The target is a polymerase nucleotidyl transferase domain-containing protein from Candidatus Desantisbacteria, and the chain used here may be just one domain of it.

Target sequence: MNNTPIEILSKRGLIEKFCKKNGIIFLGVFGSFARNETKEESDIDILAKFEHIGGLLEFIRVEYELSDLLGRKVDLVEEKGIPDLLKERIEKEIMPIYERRR

Starting design, an 88-residue minibinder: DDDDDDEDEEELKLLAAIARWLRRRLAFYREALREALERLKKADGDDDDERRRELRRLIAFIARKIRRLVKLFMRVIREFRREAKKAQ

Predicted structure:
């Protein structure tokens, strides 16, 4: 079984509505929480692809609201901002939790 | 060994990339904090209490994020220094 937290799976409908409302076309969970278990539990690293996003505060509102929805601290990163060196590592471990249909 | 040297160099490159990324993210959140504070200041005479409460929640969230990113940045710098000593 994948290592997707049960509470994320149980909230799929809410996550889908949230993503559609906010112009999100992809959300995926990736790895630093697994790697940092020895030091602190923690934030869920989530990669997002946006069809459209407004300014700085809109991104942060989305990050805040997703944290609230999931009941855990979320560290939201936009795909466009990730250095190329790190993208390959992230793609190897990413777990999609929402993808818009094509 | 050549394999050890390659792994040390690759690890140093990764840590440097993470540090630069964290510095950029800190700049992003610091700018967002400044903007949110300015919007709260403009909303001070506004009769929309919910907008002011939302801005305060965002400001608190941004401040916590900045503190956490600073801690992560310092951990990455410390790890970079440790790894650089191994490469000597």
């Amino acid at each position: 079984m994948n290592n997707t937290p049960i509470e994320i799976l149980s909230k799929r409908g809410l996550i889908e509505k949230f993503c559609k409302k906010n112009g999100i076309i992809f959300l995926g969970v990736f790895g630093s929480f697994a790697r940092n278990e020895t030091k602190e539990e923690s934030d869920i690293d989530i990669l997002a692809k946006f069809e459209h996003i407004g300014g700085l505060l809109e991104f942060i509102r989305v990050e805040y609201e997703l944290s609230d929805l999931l009941g855990r601290k979320v560290d939201l990163v936009e795909e466009k901002g990730i250095p190329d060196l790190l993208k390959e590592r992230i793609e190897k471990e990413i777990m999609p939790i929402y993808e818009r249909r094509r | 060994d050549d394999d050890d040297d390659d792994e040390d160099e690759e690890e140093l490159k990764l840590l440097a990339a993470i540090a630069r990324w964290l510095r950029r993210r800190l700049a992003f959140y610091r700018e967002a904090l400044r903007e949110a504070l300015e919007r709260l200041k403009k909303a001070d005479g506004d009769d929309d209490d919910e907008r002011r409460r939302e801005l305060r929640r965002l400001i608190a969230f941004i401040a916590r994020k900045i503190r956490r990113l600073v801690k992560l940045f310092m951990r990455v710098i410390r790890e970079f220094r440790r790894e650089a000593k191994k490469a000597q």

The site on the target has a nonpolar helical face made of L56, L57, F59, I60 and Y64, and a second nonpolar patch around V77, I82, P83, L85 and L86, bordered by R89. It also includes the acidic residues D43, E63 and D75. The binder's first helix reaches both nonpolar patches, while its second meets the helical face and the acidic group. All structures and outcomes here are computed, and nothing about binding has been measured.

Round 1 changes R to E at position 39, in the binder's first helix, where the arginine rests against target L57. The modelled interaction gets stronger, and the edit is kept. E39 only grazes L57, and binder A36 loses its contact there. Farther along the helix, binder W21 and R24 gain hydrogen bonds to the backbone of target G81, and W21 also meets target I82. The benefit may come from a small shift in how the helix sits.

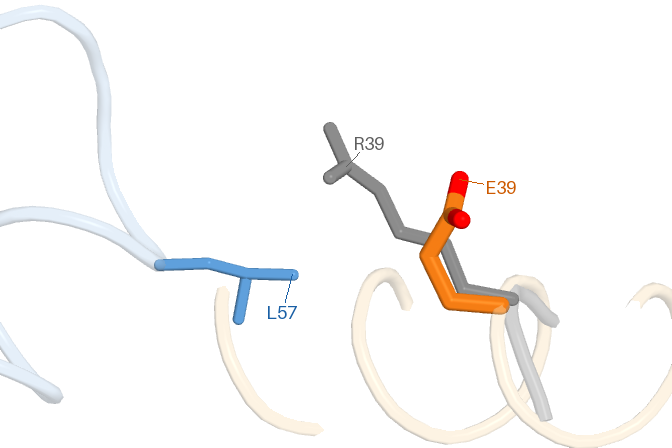
R to E at position 39 beside target L57, with the old side chain in gray, the new one in orange and target residues in blue. Each close-up shows one of several predicted models, with close polar atoms joined by dashes; the text goes by what most predictions agree on, which may be fewer bonds.

Round 2 tries K to Y at position 65, in the second helix. The lysine forms salt bridges with target D43, E63 and D75 and a hydrogen bond to the backbone of target V74. The predicted interaction is much weaker, so the lysine stays. The edited binder cannot be placed on the target with confidence. A bulky, neutral ring is probably a poor substitute for a flexible positive side chain among these acids.

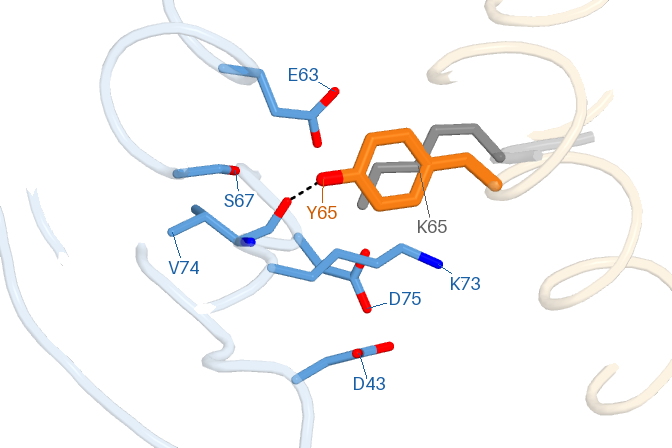
K to Y at position 65, with target residues including D43, E63, V74 and D75.

Round 3 pairs A to Y at position 17 with Y to N at position 29, both in the first helix. A17 touches target L85, while Y29 lies against target I60 and E63 and hydrogen bonds to the latter. The pair greatly weakens the modelled interaction and is dropped. Y17 still meets L85, but N29 hardly reaches I60, and the hydrogen bonds to target E63 and G81 disappear. Losing the ring at 29 is a plausible cause, although the edits are not separated.

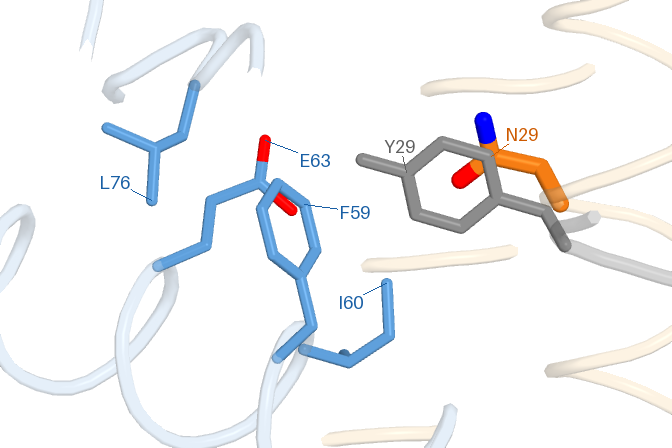
Y to N at position 29, with target F59, I60, E63 and L76.

Round 4 combines L to E at position 14 with K to R at position 65. L14, in the first helix, sits against target L85, L86 and R89, and K65 engages the acidic group. The computed interaction comes out far weaker, and neither edit is kept. E14 trades the nonpolar contacts for a salt bridge to R89. R65 retains the bridges to target D43 and E63 but merely touches target D75. Lost packing, a poorer fit for arginine's broad tip, or both could be responsible.

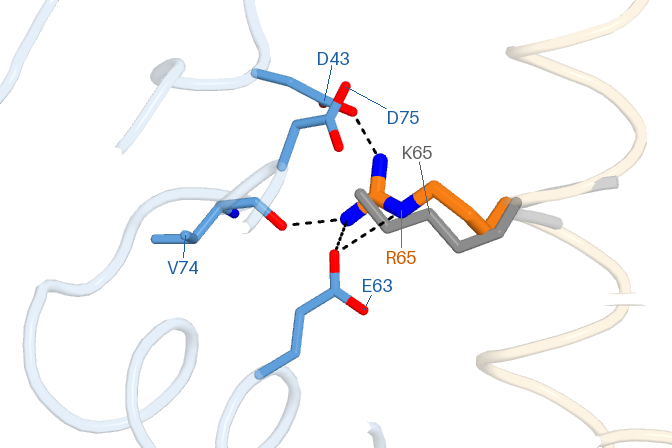
K to R at position 65, with target D43, E63, V74 and D75.

Round 5 changes L to Y at position 14, where the leucine contacts target L85, L86 and R89. This strengthens the modelled interaction and gives a new best design so far, carrying Y14 and E39. The tyrosine keeps the same neighbours, and binder E11 gains a salt bridge to R89. The new side chain may fit this patch better, though the contacts do not establish what supplies the gain.

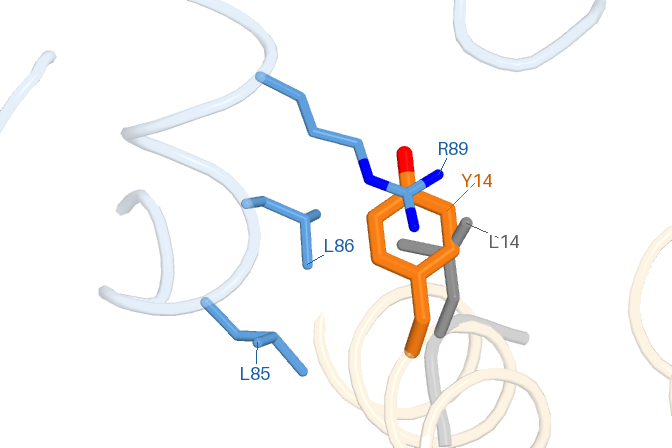
L to Y at position 14, with target L85, L86 and R89.

Round 6 tries W to Y at position 21, in the first helix. The tryptophan nestles among target V77, I82, P83 and L86 and hydrogen bonds to the backbone of target G81. The predicted interaction weakens sharply, and W21 stays. Y21 picks up target F33 but loses V77 and the G81 bond, while binder R25 gains a hydrogen bond to the backbone of target L76. Tryptophan's larger ring system probably covers the patch and positions a hydrogen bond donor in a way tyrosine cannot.

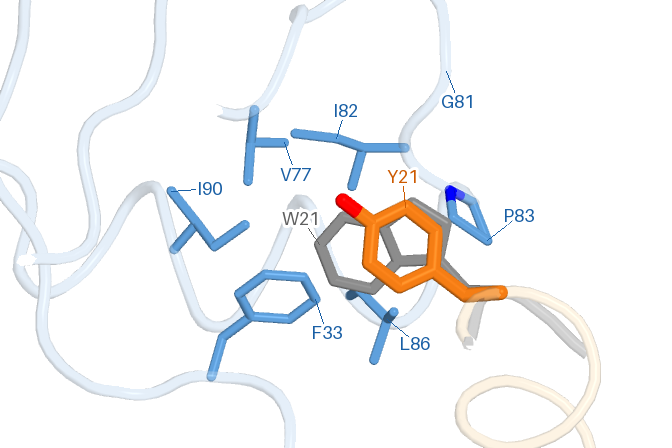
W to Y at position 21, with target residues including F33, V77, G81, I82, P83 and L86.

Round 7 makes the edit F to Y at position 28, where the first helix presses a phenyl ring against target L56 and F59. The result is a much weaker modelled interaction, and the edit is discarded. Y28 keeps both neighbours and adds target I60, so the contacts do not explain the drop. One possibility is the cost of burying a hydroxyl without a hydrogen bond partner.

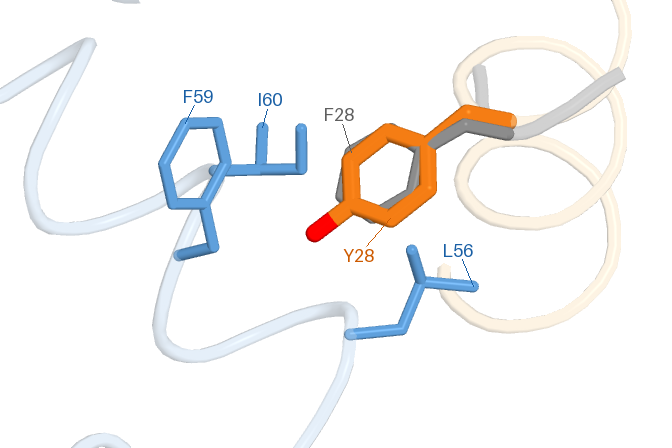
F to Y at position 28, with target L56, F59 and I60.

Round 8 changes Y to N at position 14, replacing the ring that lies on target L85, L86 and R89. Compared with the best design so far, the computed interaction is far weaker, so Y14 remains. N14 only brushes L85 and R89, and binder E11 loses its salt bridge, although binder W21 gains contact with target I90. Asparagine is probably too small and polar for this patch.

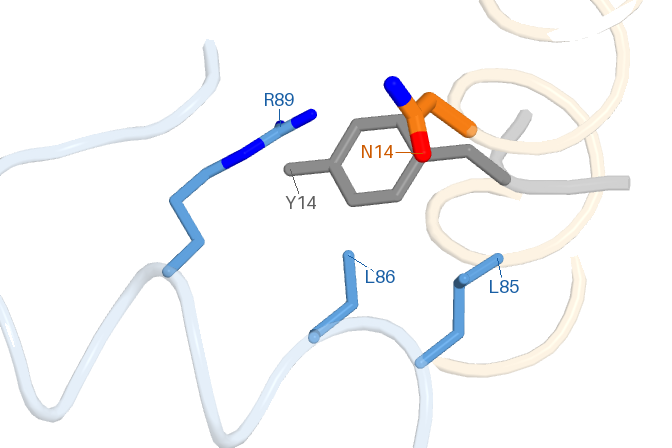
Y to N at position 14, with target L85, L86 and R89.

Round 9 tries R to N at position 51, a second-helix residue with no lasting target contact. The modelled interaction is about the same, and the edit is not carried forward. N51 also stays clear of the target, which likely explains the tolerance. Binder E54 comes near the similarly charged target E65 without evident cost.

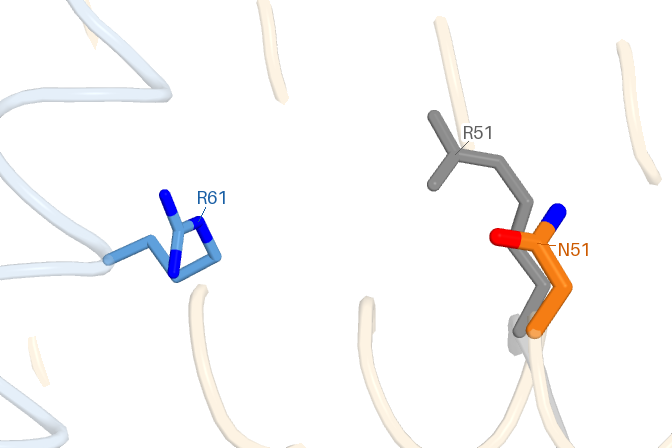
R to N at position 51, with target R61.

Round 10 changes Y to I at position 14, again replacing the tyrosine against target L85, L86 and R89. The predicted interaction holds roughly steady, and the best design so far keeps Y14. I14 rests only on R89, and the salt bridge from binder E11 is lost. This suggests that neither an aromatic ring nor that bridge is essential, provided position 14 offers enough nonpolar bulk.

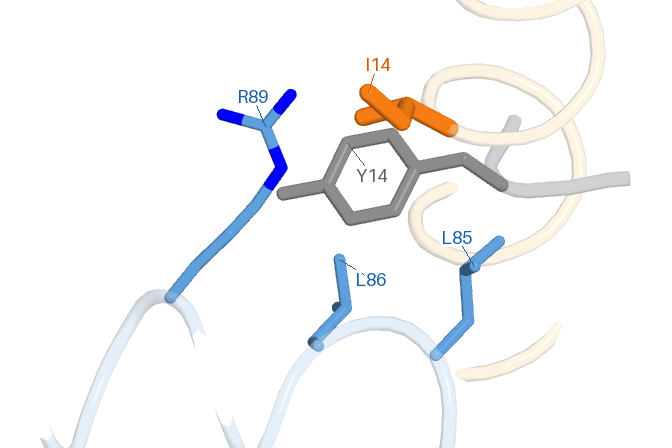
Y to I at position 14, with target L85, L86 and R89.

Round 11 tries R to D at position 25, in the first helix. The arginine forms a salt bridge with target D75 and leans on target V77. The modelled interaction gets much weaker, and R25 is retained. D25 makes no stable contact, binder W21 loses its bond to target G81, and binder A32 now touches target L56. The likely problem is a short, negative side chain that neither reaches V77 nor complements D75.

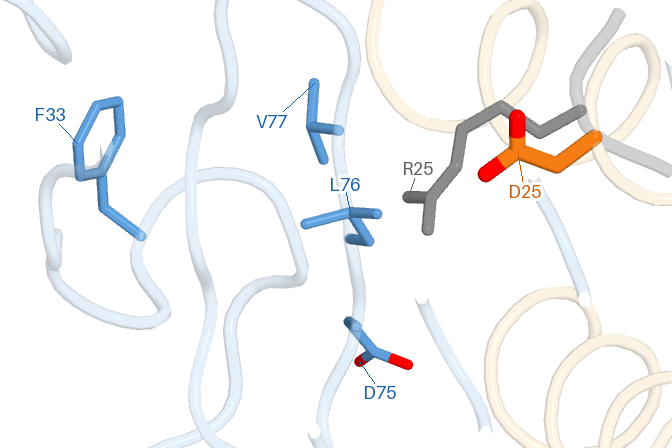
R to D at position 25, with target F33, D75, L76 and V77.

Round 12 combines I to V at position 18 with F to Y at position 28. I18, in the first helix, touches target L86, and F28 touches target L56 and F59. A large loss of predicted strength follows, and both edits are dropped. Each new residue keeps the old one's neighbours, so the contacts offer no explanation. Y28 alone has a similar effect in round 7 and could account for this one, leaving the effect of V18 unknown.

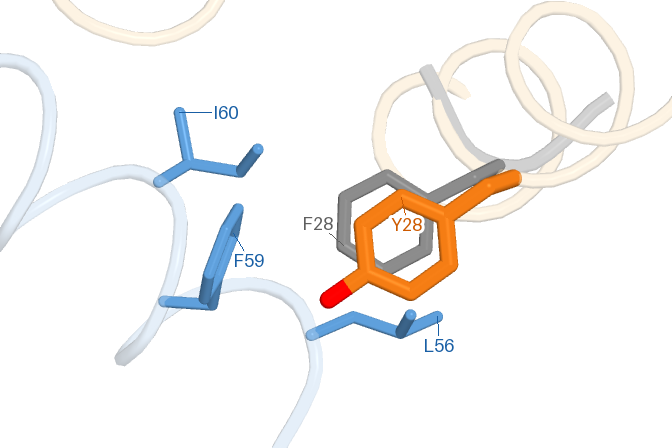
F to Y at position 28, shown with target L56, F59 and I60.

Round 13 changes W to M at position 21, where the tryptophan spans target V77, I82, P83 and L86 and bonds to target G81. The computed interaction is far weaker, so the tryptophan stays. M21 reaches V77, P83 and L86 but loses I82 and the hydrogen bond, while binder R25 adds packing against target D75. Together with round 6, this suggests that the position needs tryptophan's shape and ring NH as well as nonpolar character.

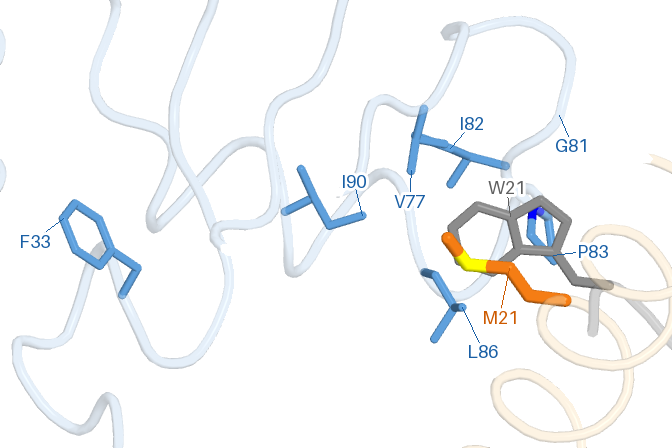
W to M at position 21, with target residues including V77, G81, I82, P83 and L86.

Round 14 pairs Y to S at position 29 with R to Q at position 75. Y29 contacts target I60 and hydrogen bonds to target E63, whereas binder R75, in the second helix, has no persistent partner. The modelled interaction weakens greatly, and the pair is set aside. Neither new residue holds a target contact, and binder K65 loses its bond to the backbone of target V74. As in round 3, suspicion falls on removing Y29, though neither round isolates it.

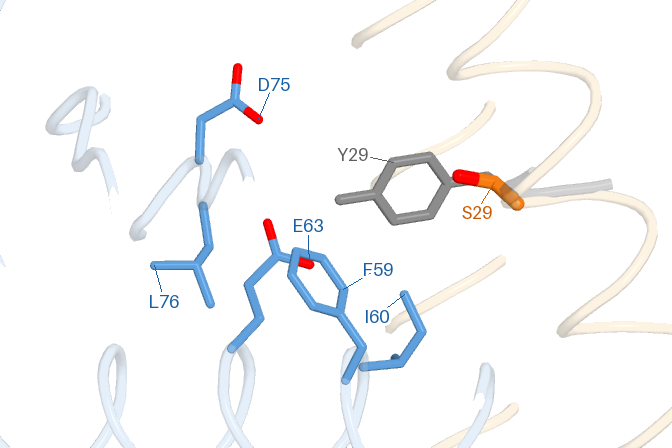
Y to S at position 29, with target F59, I60, E63, D75 and L76.

Round 15 tries F to V at position 28, the ring against target L56 and F59. The predicted interaction becomes much weaker, and F28 remains. V28 loses F59 and scarcely meets L56, which binder A32 now touches. Valine seems too short to fill the space, so with round 7 this points to a need for both reach and a fully nonpolar side chain.

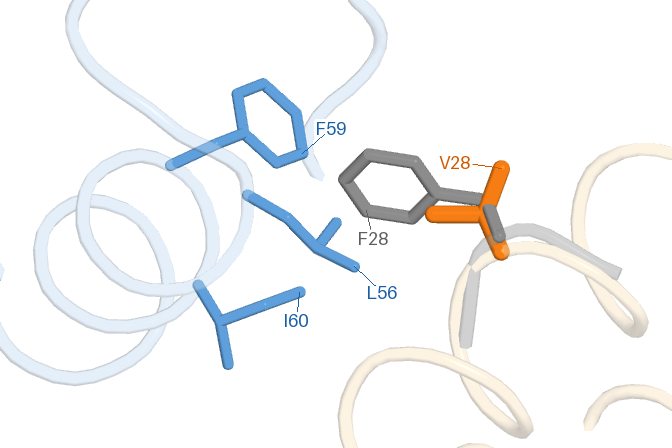
F to V at position 28, with target L56, F59 and I60.

Round 16 changes E to F at position 31, where the first-helix glutamate lies along target L56. The modelled interaction gets weaker, and the edit is not kept. F31 also touches L56, while binder A32 shifts from target I60 to L56. The ring may nudge the helix out of its preferred seat.

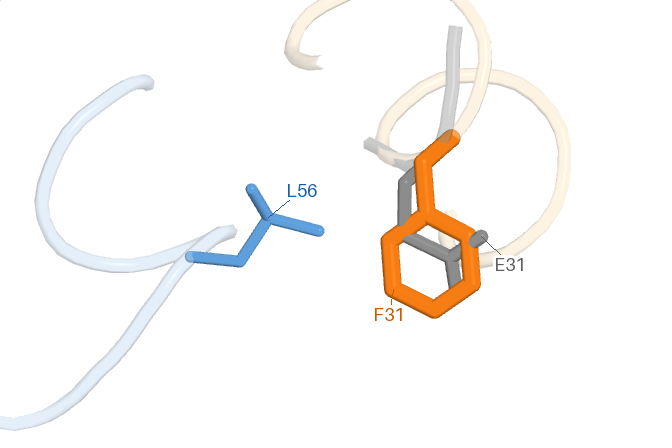
E to F at position 31, with target L56.

Round 17 combines R to I at position 24 with E to Q at position 54. At this stage R24, in the first helix, only skims target G81 and P83, and E54, in the second, only skims target R61. The computed interaction is essentially unchanged, and the best design so far stands. I24 has no lasting contact and Q54 remains at the fringe of R61, consistent with both positions being peripheral.

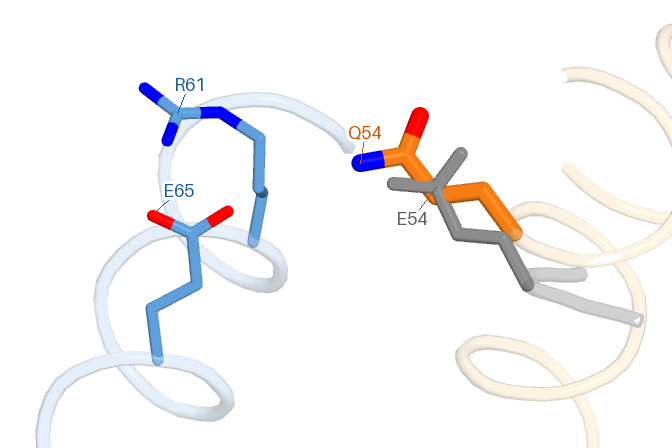
E to Q at position 54, with target R61 and E65.

Round 18 pairs I to L at position 18 with E to R at position 31. The old residues touch target L86 and L56, respectively. The modelled interaction grows stronger, and both edits are kept. L18 still rests on L86, while R31 makes only light contact with L56. Leucine may fit better or favor the helix, and the charge reversal may matter, but the contacts do not explain the gain and neither edit can be credited alone.

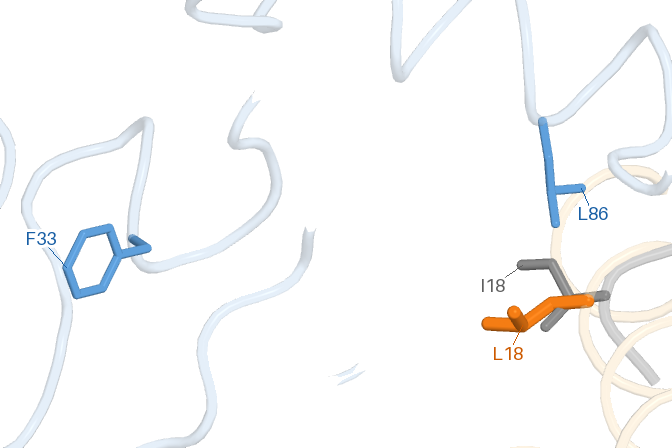
I to L at position 18, with target F33 and L86.

Round 19 tries E to L at position 35, where the first-helix glutamate rests on target L57. The predicted interaction is weaker, so E35 stays. L35 still touches L57, but binder F28 and L58 gain contact with target I60, and L58 leaves target Y64. The helices may settle less favorably, although the cause is unclear.

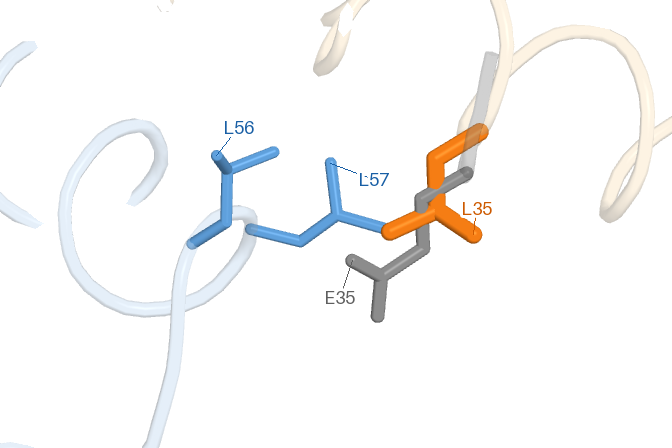
E to L at position 35, with target L56 and L57.

The best design overall comes from round 18, and its modelled interaction is much stronger than that of the start, with a confidently predicted interface. It carries L to Y at position 14, I to L at position 18, E to R at position 31 and R to E at position 39.

Final sequence: DDDDDDEDEEELKYLAALARWLRRRLAFYRRALREALEELKKADGDDDDERRRELRRLIAFIARKIRRLVKLFMRVIREFRREAKKAQ

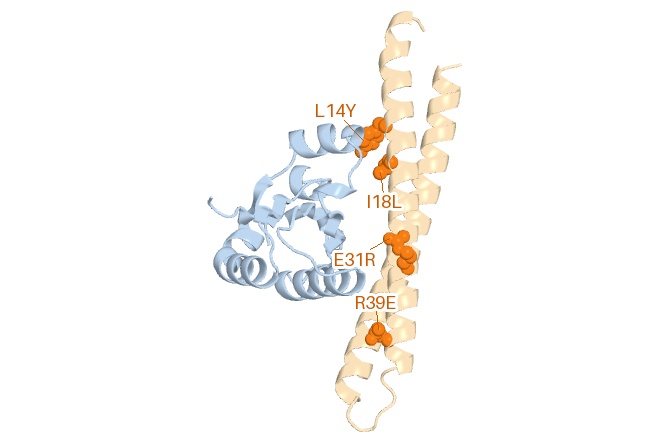
The whole final complex, with the target in pale blue, the binder in pale orange and side chains that differ from the start as orange spheres.

The predictions favor a binder that covers both nonpolar patches and brings positive charge to the acidic group. Around target L86, they favor tryptophan at binder position 21, with its hydrogen bond to target G81, a bulky, largely nonpolar residue such as tyrosine or isoleucine at 14, and an aliphatic one such as leucine at 18. On the helical face they favor phenylalanine at 28 and probably tyrosine at 29. Binder L58, F61 and I62 also pack there, but are untested. For the target's acids they favor lysine at 65, accompanied by the untested binder R68, and arginine over aspartate at 25, although R25 is not among the final model's steady contacts.

The models disfavor tyrosine or methionine at binder position 21, a hydroxyl or a smaller side chain at 28, a small polar residue at 14 and probably 29, and loss of the positive charge at 25 or 65. Extra hydrophobic bulk at the rim is not automatically useful either: the predictions prefer glutamate to phenylalanine at 31 and to leucine at 35, even though both positions lie beside target leucines.